Interviewer: The target is an Hpt domain-containing protein from Georgenia, with this sequence: MVDRSSVTQLLGEVGATATAGMIDRFLDMLPARVARLRRAVAAGELPELRDATLSLGCSATMLGAHPLAAACERCRTTDRASAQTALAEVERVAPLTSQELLSALPGLSSGR

The starting design is a 66-residue minibinder: MIDLSKEEVEEVVKEAKKLIEAAKKGKIDEETLKKLKRPLLFKLLFYAEKNEDEEVFKIVYELRQV

The two are predicted to dock like this:
Amino acid sequence: MVDRSSVTQLLGEVGATATAGMIDRFLDMLPARVARLRRAVAAGELPELRDATLSLGCSATMLGAHPLAAACERCRTTDRASAQTALAEVERVAPLTSQELLSALPGLSSGR
Amino acid sequence: MIDLSKEEVEEVVKEAKKLIEAAKKGKIDEETLKKLKRPLLFKLLFYAEKNEDEEVFKIVYELRQV
């Protein structure tokens, strides 16, 4: 779920403190961001769904969470008929992504 | 470097928009574009995350598309 080389590259570019901070922030915001997607799909509001994916998708891409970033892009580009399927993919991969990022935080202990 | 004020991020947004426009016109080779956009992406994303700034997230998304 998470490309380790992306996290290693981020570590080299911004340091352990900033990398851990980004991961912590991502994990803190994840439930609210998924809930925002879920509400947009339930309401049938495609423009809101497109807006709601931006933060999650952009942050997932930076962290190397490529399956989650791809799921966010599917949500962003979905039509109303496919929106539930697109959301289901985010809901499937988000907890797996979260678990891998959470396990990566101890490896950054030199900066935490 | 990555903890920007609102005024500082506005300058980075201006730079990002210039780069997006130049890239759309085909004025920049792919390798140079990757090199130029990466530091902007870091600055914008860290600001957007810290401040929950949806407009800056839109710029991040646009910049990644080019």

What does the site look like?

Designer: It is a helical surface. The target's Leu10, Val14, Ala18, Met22, Leu54, Cys58 and Met62 offer nonpolar patches, bordered by Glu13, Asp51 and several arginines. The binder meets it with its second and third helices and the loop between them. All the structures and outcomes here are computed from models of the interface, not measured.

Interviewer: The first change to the binder is Leu45Lys. In helix 2, this leucine rests against target Met22, Cys58, Ser59 and Met62. What happens?

Designer: The design is predicted to bind far worse, and no reliable binding arrangement emerges. The likely problem is burying a charge among mostly nonpolar side chains.

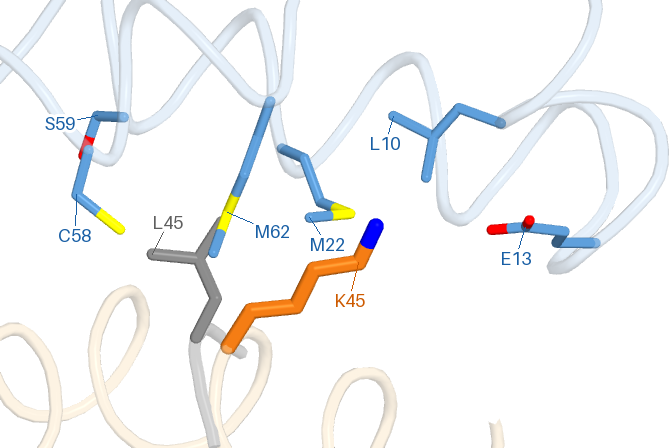
Leu45Lys near target Met22, Cys58 and Met62, with the old side chain gray, the new one orange and target residues blue. The close-ups each come from a single predicted structure, whose polar contacts are dashed; some don't hold up in repeat predictions, and the text doesn't count them.

Interviewer: And Phe46Thr? That neighboring ring covers target Ala18 and Met22.

Designer: The modelled interaction gets much weaker, and the binder's placement becomes uncertain. Threonine is probably too short and polar to cover that patch.

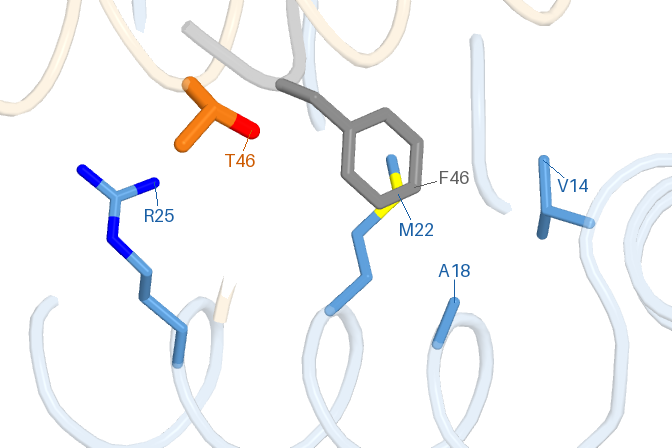
Phe46Thr with target Val14, Ala18, Met22 and Arg25.

Interviewer: In the loop, Glu52 forms a salt bridge with target Arg25 and touches Met29. How does Glu52Trp fare?

Designer: It is predicted to be severely damaging, with no dependable complex to inspect. Losing a negative charge beside the target's arginines could be responsible, as could the added bulk. The starting design remains the current lead.

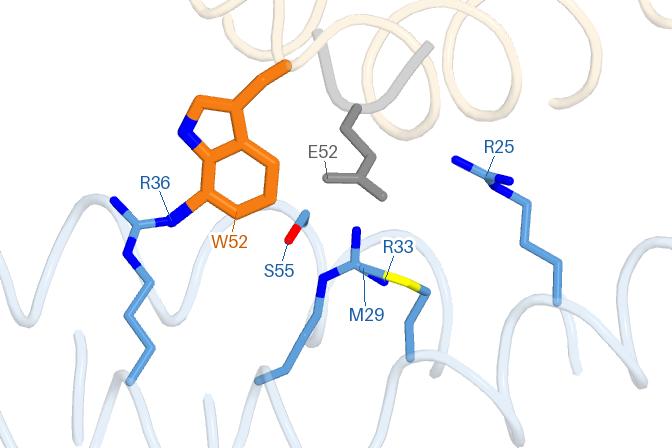
Glu52Trp with target Arg25, Met29, Arg33 and Arg36.

Interviewer: Next come Ser5Thr and Glu54Asn together. Ser5, in a loop, has no lasting target contact. Glu54, in helix 3, pairs with target Arg36 but also lies near Asp51.

Designer: This design is predicted to bind better and becomes the current lead. Asn54 hydrogen-bonds to the target's Asp51 side chain and the backbone of Asp51 and Ser55, and lies against Leu54. The binder shifts, taking its Arg38 toward target Val14 and its Phe42 toward Ala18. Trading repulsion between two acids for hydrogen bonds plausibly outweighs the lost salt bridge, although the two changes are never separated.

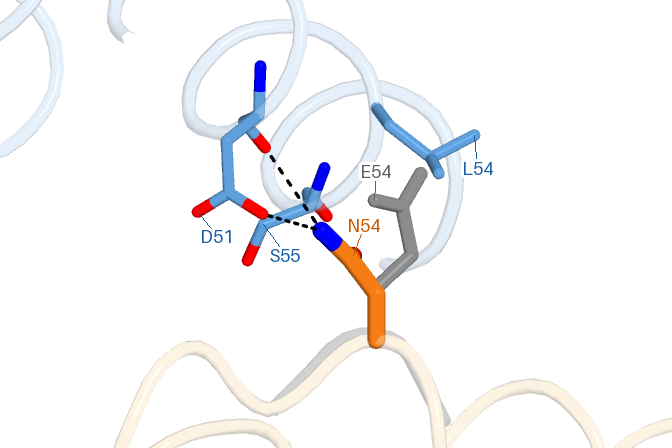
Glu54Asn with target Asp51, Leu54 and Ser55, the old binder overlaid on the new pose.

Interviewer: What about Glu49Trp with Lys50Tyr, both in helix 2? Glu49 now pairs with target Arg33, hydrogen-bonds to Ser59 and touches Phe26. Lys50 only grazes target Arg25 and Met29.

Designer: Predicted binding is far worse, and the binder finds no convincing position. I suspect the loss of the glutamate's polar contacts, but either new ring could also crowd the interface.

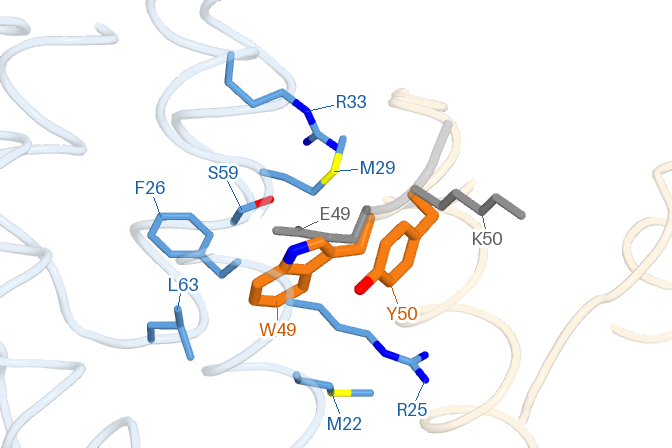
Glu49Trp and Lys50Tyr with target Arg25, Phe26, Met29, Arg33 and Ser59.

Interviewer: Another pair is Leu45Ala and Arg64Gln. Leu45 currently touches target Met22 and Met62, while Arg64, in helix 3, touches Met62 and forms a salt bridge with Glu13.

Designer: Together they are predicted to be neutral, so neither is kept. The binder shifts, and Ala45 reaches only target Met62. Gln64 hydrogen-bonds to the backbone of target Cys58 and meets Thr61. A gain may be cancelling a loss, or both changes may matter little.

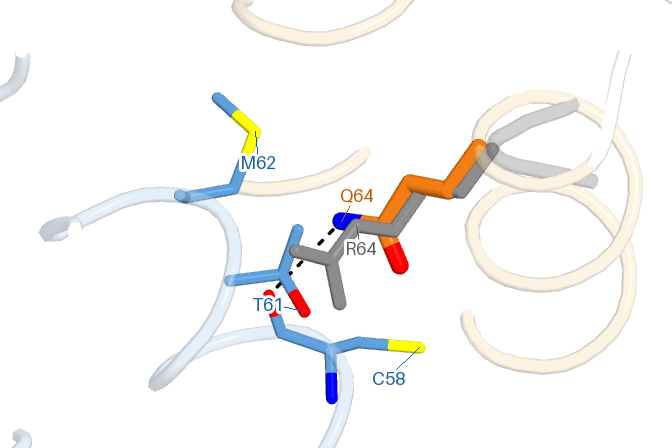
Arg64Gln with target Cys58, Thr61 and Met62, the old binder overlaid on the new pose.

Interviewer: Arg38, in helix 2, hydrogen-bonds to the backbone of target Glu13 and leans on Val14. What does Arg38Trp do?

Designer: It makes the modelled interaction much weaker, leaving no trustworthy arrangement. A rigid, neutral ring probably cannot stand in for a flexible, positive side chain beside target Glu13.

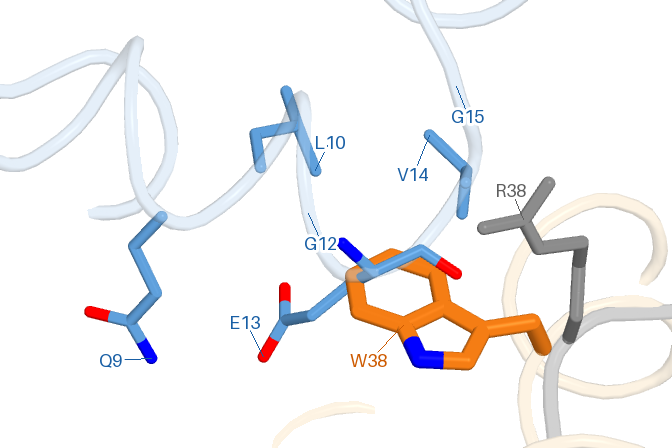
Arg38Trp overlaid on the earlier design's pose, with target Gly12, Glu13 and Val14.

Interviewer: Back in the loop, Glu52 now pairs with target Arg33 and Arg36. How about Glu52Asp?

Designer: That is predicted to be tolerated, without displacing the current lead. The binder shifts, and Asp52 keeps the salt bridge to target Arg33 while touching Met29. Set beside the tryptophan result, this suggests that charge matters more than exact length.

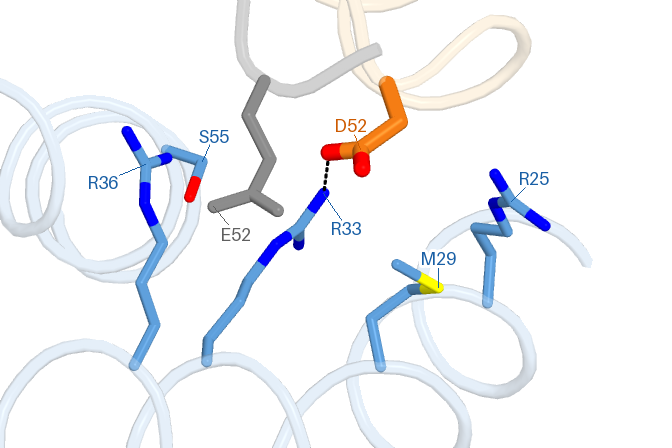
Glu52Asp with target Met29, Arg33 and Arg36.

Interviewer: Then there is Asn54Val. The asparagine hydrogen-bonds to target Asp51 and Ser55 and touches Leu54.

Designer: The design is predicted to bind worse. Valine still sits against target Leu54 and Ser55, but its side chain cannot make hydrogen bonds, which probably explains the decline.

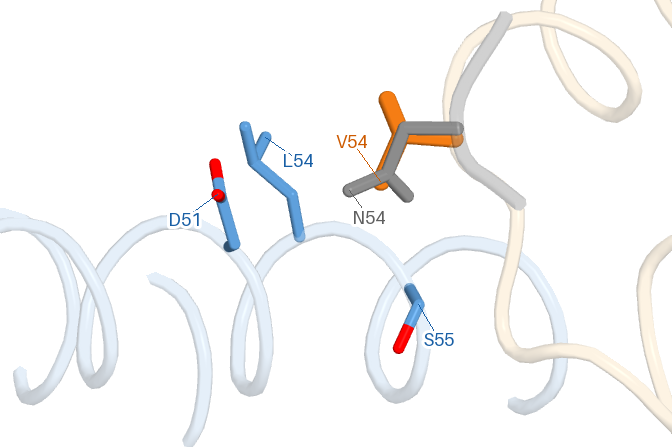
Asn54Val with target Asp51, Leu54 and Ser55.

Interviewer: In helix 2, Phe42 rests on target Ala18. What comes of Phe42Ile?

Designer: The modelled interaction gets stronger, making this the current lead. Ile42 touches both Val14 and Ala18 on the target, and binder Leu41 now reaches Val14 too. The compact, branched side chain seems to fit these small nonpolar residues more closely than the ring does.

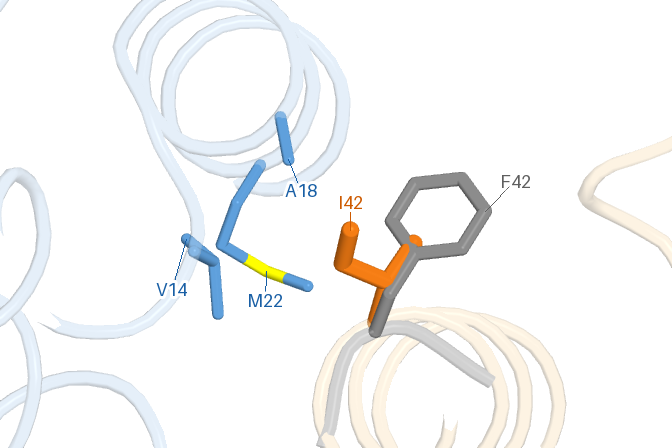
Phe42Ile with target Val14, Ala18 and Met22.

Interviewer: And Arg38Lys? Here the arginine hydrogen-bonds to the backbone of target Gly12 and Glu13 and touches Val14.

Designer: It is predicted to be neutral, so arginine stays. Lys38 keeps the contact with target Val14 but loses the hydrogen bonds. Those bonds appear dispensable as long as the side chain is long, flexible and positive.

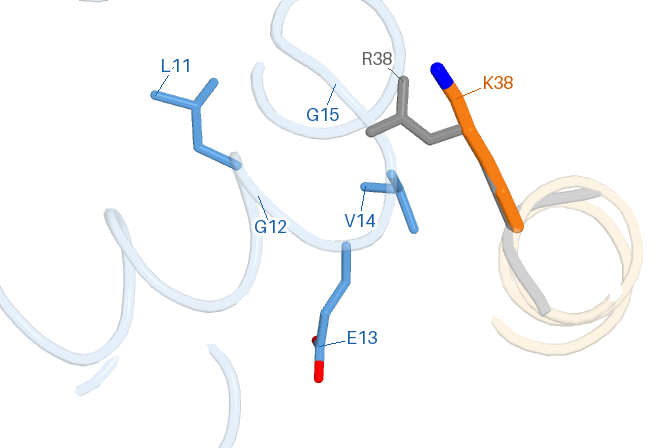
Arg38Lys with target Gly12, Glu13 and Val14.

Interviewer: Asn54Gln adds one carbon to the side chain that bonds to target Asp51 and Ser55. What is the prediction?

Designer: It is predicted to be strongly deleterious. Gln54 still bonds to the target's Asp51 side chain and touches Leu54, but both backbone bonds disappear, and binder Phe57 loses contact with target Ser55. The amide apparently has to sit at asparagine's shorter reach.

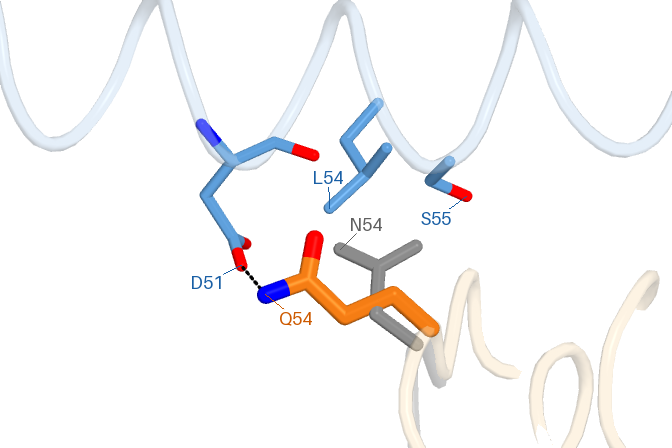
Asn54Gln with target Asp51, Leu54 and Ser55.

Interviewer: Leu45Lys comes up again, now on the current lead, where the leucine touches target Met22 and Met62.

Designer: Again the design is predicted to bind far worse. This time the binder settles in a shifted position, with Lys45 among target Met22, Cys58 and Met62, hydrogen-bonded to Ser59. That bond probably cannot repay the cost of pulling a charged group out of water.

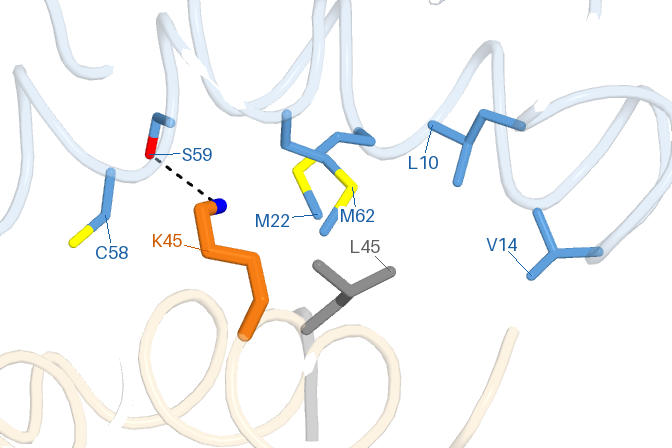
Leu45Lys with target Met22, Cys58, Ser59 and Met62.

Interviewer: What about Asn54Met, replacing the amide beside target Asp51 and Ser55 with a flexible nonpolar chain?

Designer: The modelled interaction gets far weaker. Met54 spreads over target Leu54, Ser55 and Cys58 without making hydrogen bonds. Valine, glutamine and methionine all lose the bonds to the target backbone, which points to these as asparagine's main contribution.

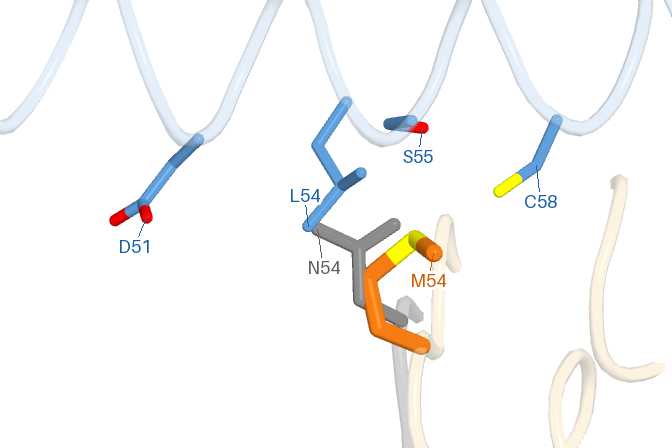
Asn54Met with target Asp51, Leu54, Ser55 and Cys58.

Interviewer: Now Arg64Gln appears by itself. The arginine still pairs with target Glu13 and touches Met62.

Designer: The change is predicted to be beneficial and joins the current lead. Gln64 hydrogen-bonds to the backbone of target Cys58 and lies against Thr61. The binder shifts, and its Arg38 takes over the salt bridge with target Glu13, so it seems to gain a bond without leaving that charge unpaired. Leu45Ala may have masked this benefit earlier, although that design also differs at binder position 42.

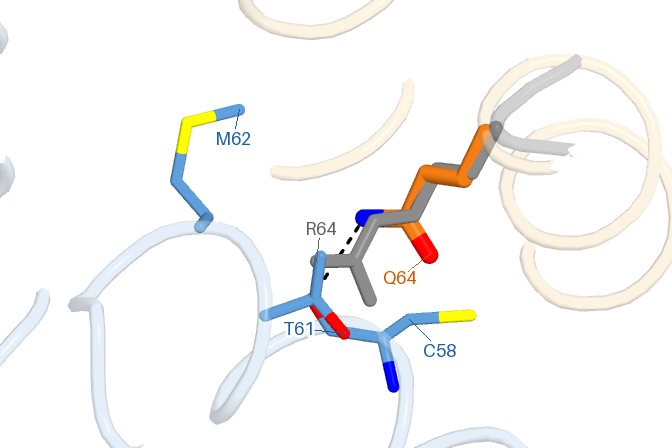
Arg64Gln with target Cys58, Thr61 and Met62, the old binder overlaid on the new pose.

Interviewer: After that shift, Leu45 touches target Met22, Cys58, Ser59 and Met62. How does Leu45Thr do?

Designer: Predicted binding is about the same, and leucine stays. Thr45 touches only target Met62, but binder Phe46 picks up target Leu10, and binder Tyr61 picks up Cys58, which may compensate. A smaller, uncharged residue seems much easier to accommodate here than lysine.

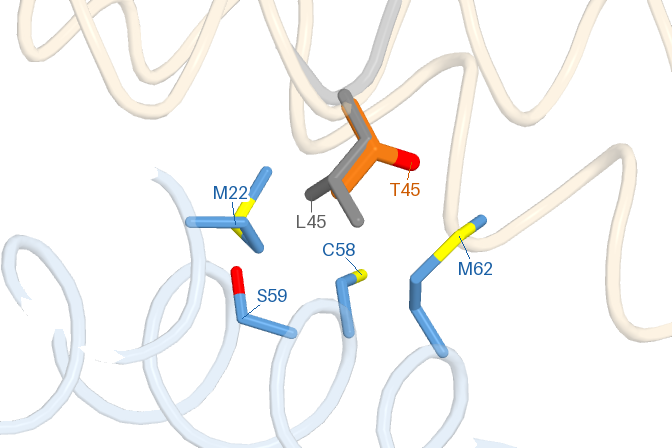
Leu45Thr with target Met22, Cys58, Ser59 and Met62.

Interviewer: Leu41Val comes with Val60Arg. Leu41, in helix 2, just brushes target Met62, and Val60, in helix 3, sits on Cys58.

Designer: The pair is predicted to bind worse and is dropped. Both new residues keep those same partners, but binder Gln64 loses its contact and hydrogen bond with target Cys58. The large arginine may displace it, though a cost from Val41 cannot be excluded.

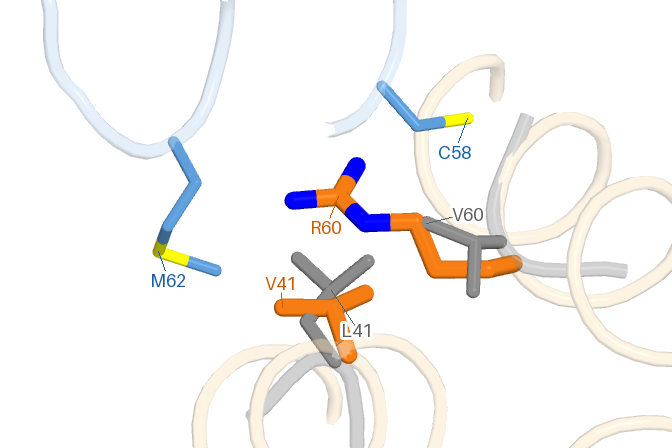
Val60Arg and Leu41Val with target Cys58 and Met62.

Interviewer: And Ile42Val? The isoleucine now lies against target Leu10, Glu13 and Val14.

Designer: It is predicted to be tolerated but is not carried forward. Val42 touches target Met62 instead. The contacts do not clearly explain why that exchange makes so little difference.

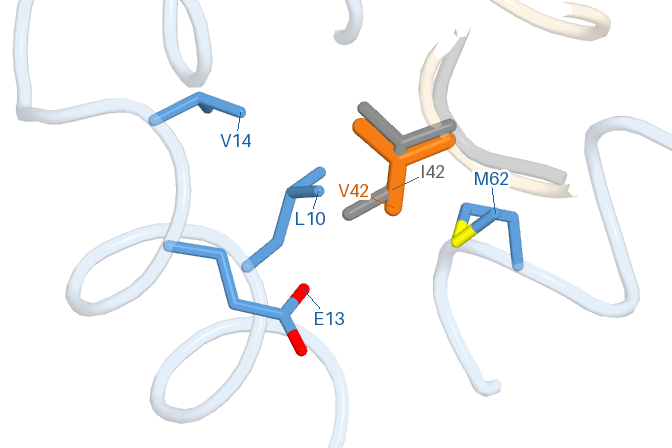
Ile42Val with target Leu10, Glu13, Val14 and Met62.

Interviewer: Which design is best overall?

Designer: The one carrying Ser5Thr, Phe42Ile, Glu54Asn and Arg64Gln. Its interface is modelled with confidence, and it is predicted to bind far better than the start. Its sequence is: MIDLTKEEVEEVVKEAKKLIEAAKKGKIDEETLKKLKRPLLIKLLFYAEKNEDNEVFKIVYELQQV

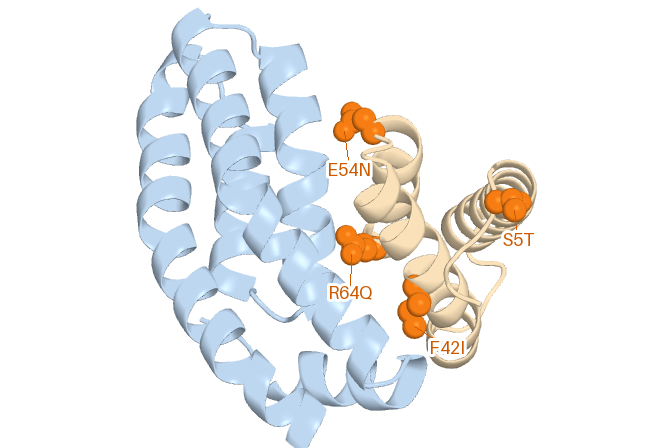
The whole final complex, with the target pale blue, the binder pale orange and side chains that differ from the start as orange spheres.

Interviewer: So what does this target want from a binder?

Designer: Along binder helix 2, the predictions favor a nonpolar center: a compact, branched residue at 42, phenylalanine at 46, and an uncharged residue such as leucine at 45. At the edges they favor complementary charges, with arginine or lysine at 38 near target Glu13, and acids at 52 and probably 49 facing target Arg25 and Arg33.

On helix 3 they favor glutamine at 64, reaching the backbone of target Cys58, and asparagine at 54. Every replacement for that asparagine is predicted to bind worse, although its hydrogen bonds are not evident in the final, shifted model. Binder Phe57, Lys58, Val60 and Tyr61 cover the patch around target Leu54 and Cys58, but none is changed alone, so their preferences remain open.

The predictions argue against lysine at 45, threonine at 46, tryptophan in place of the charged edge residues, and longer or nonpolar side chains at 54. Arginine at 60 also deserves caution.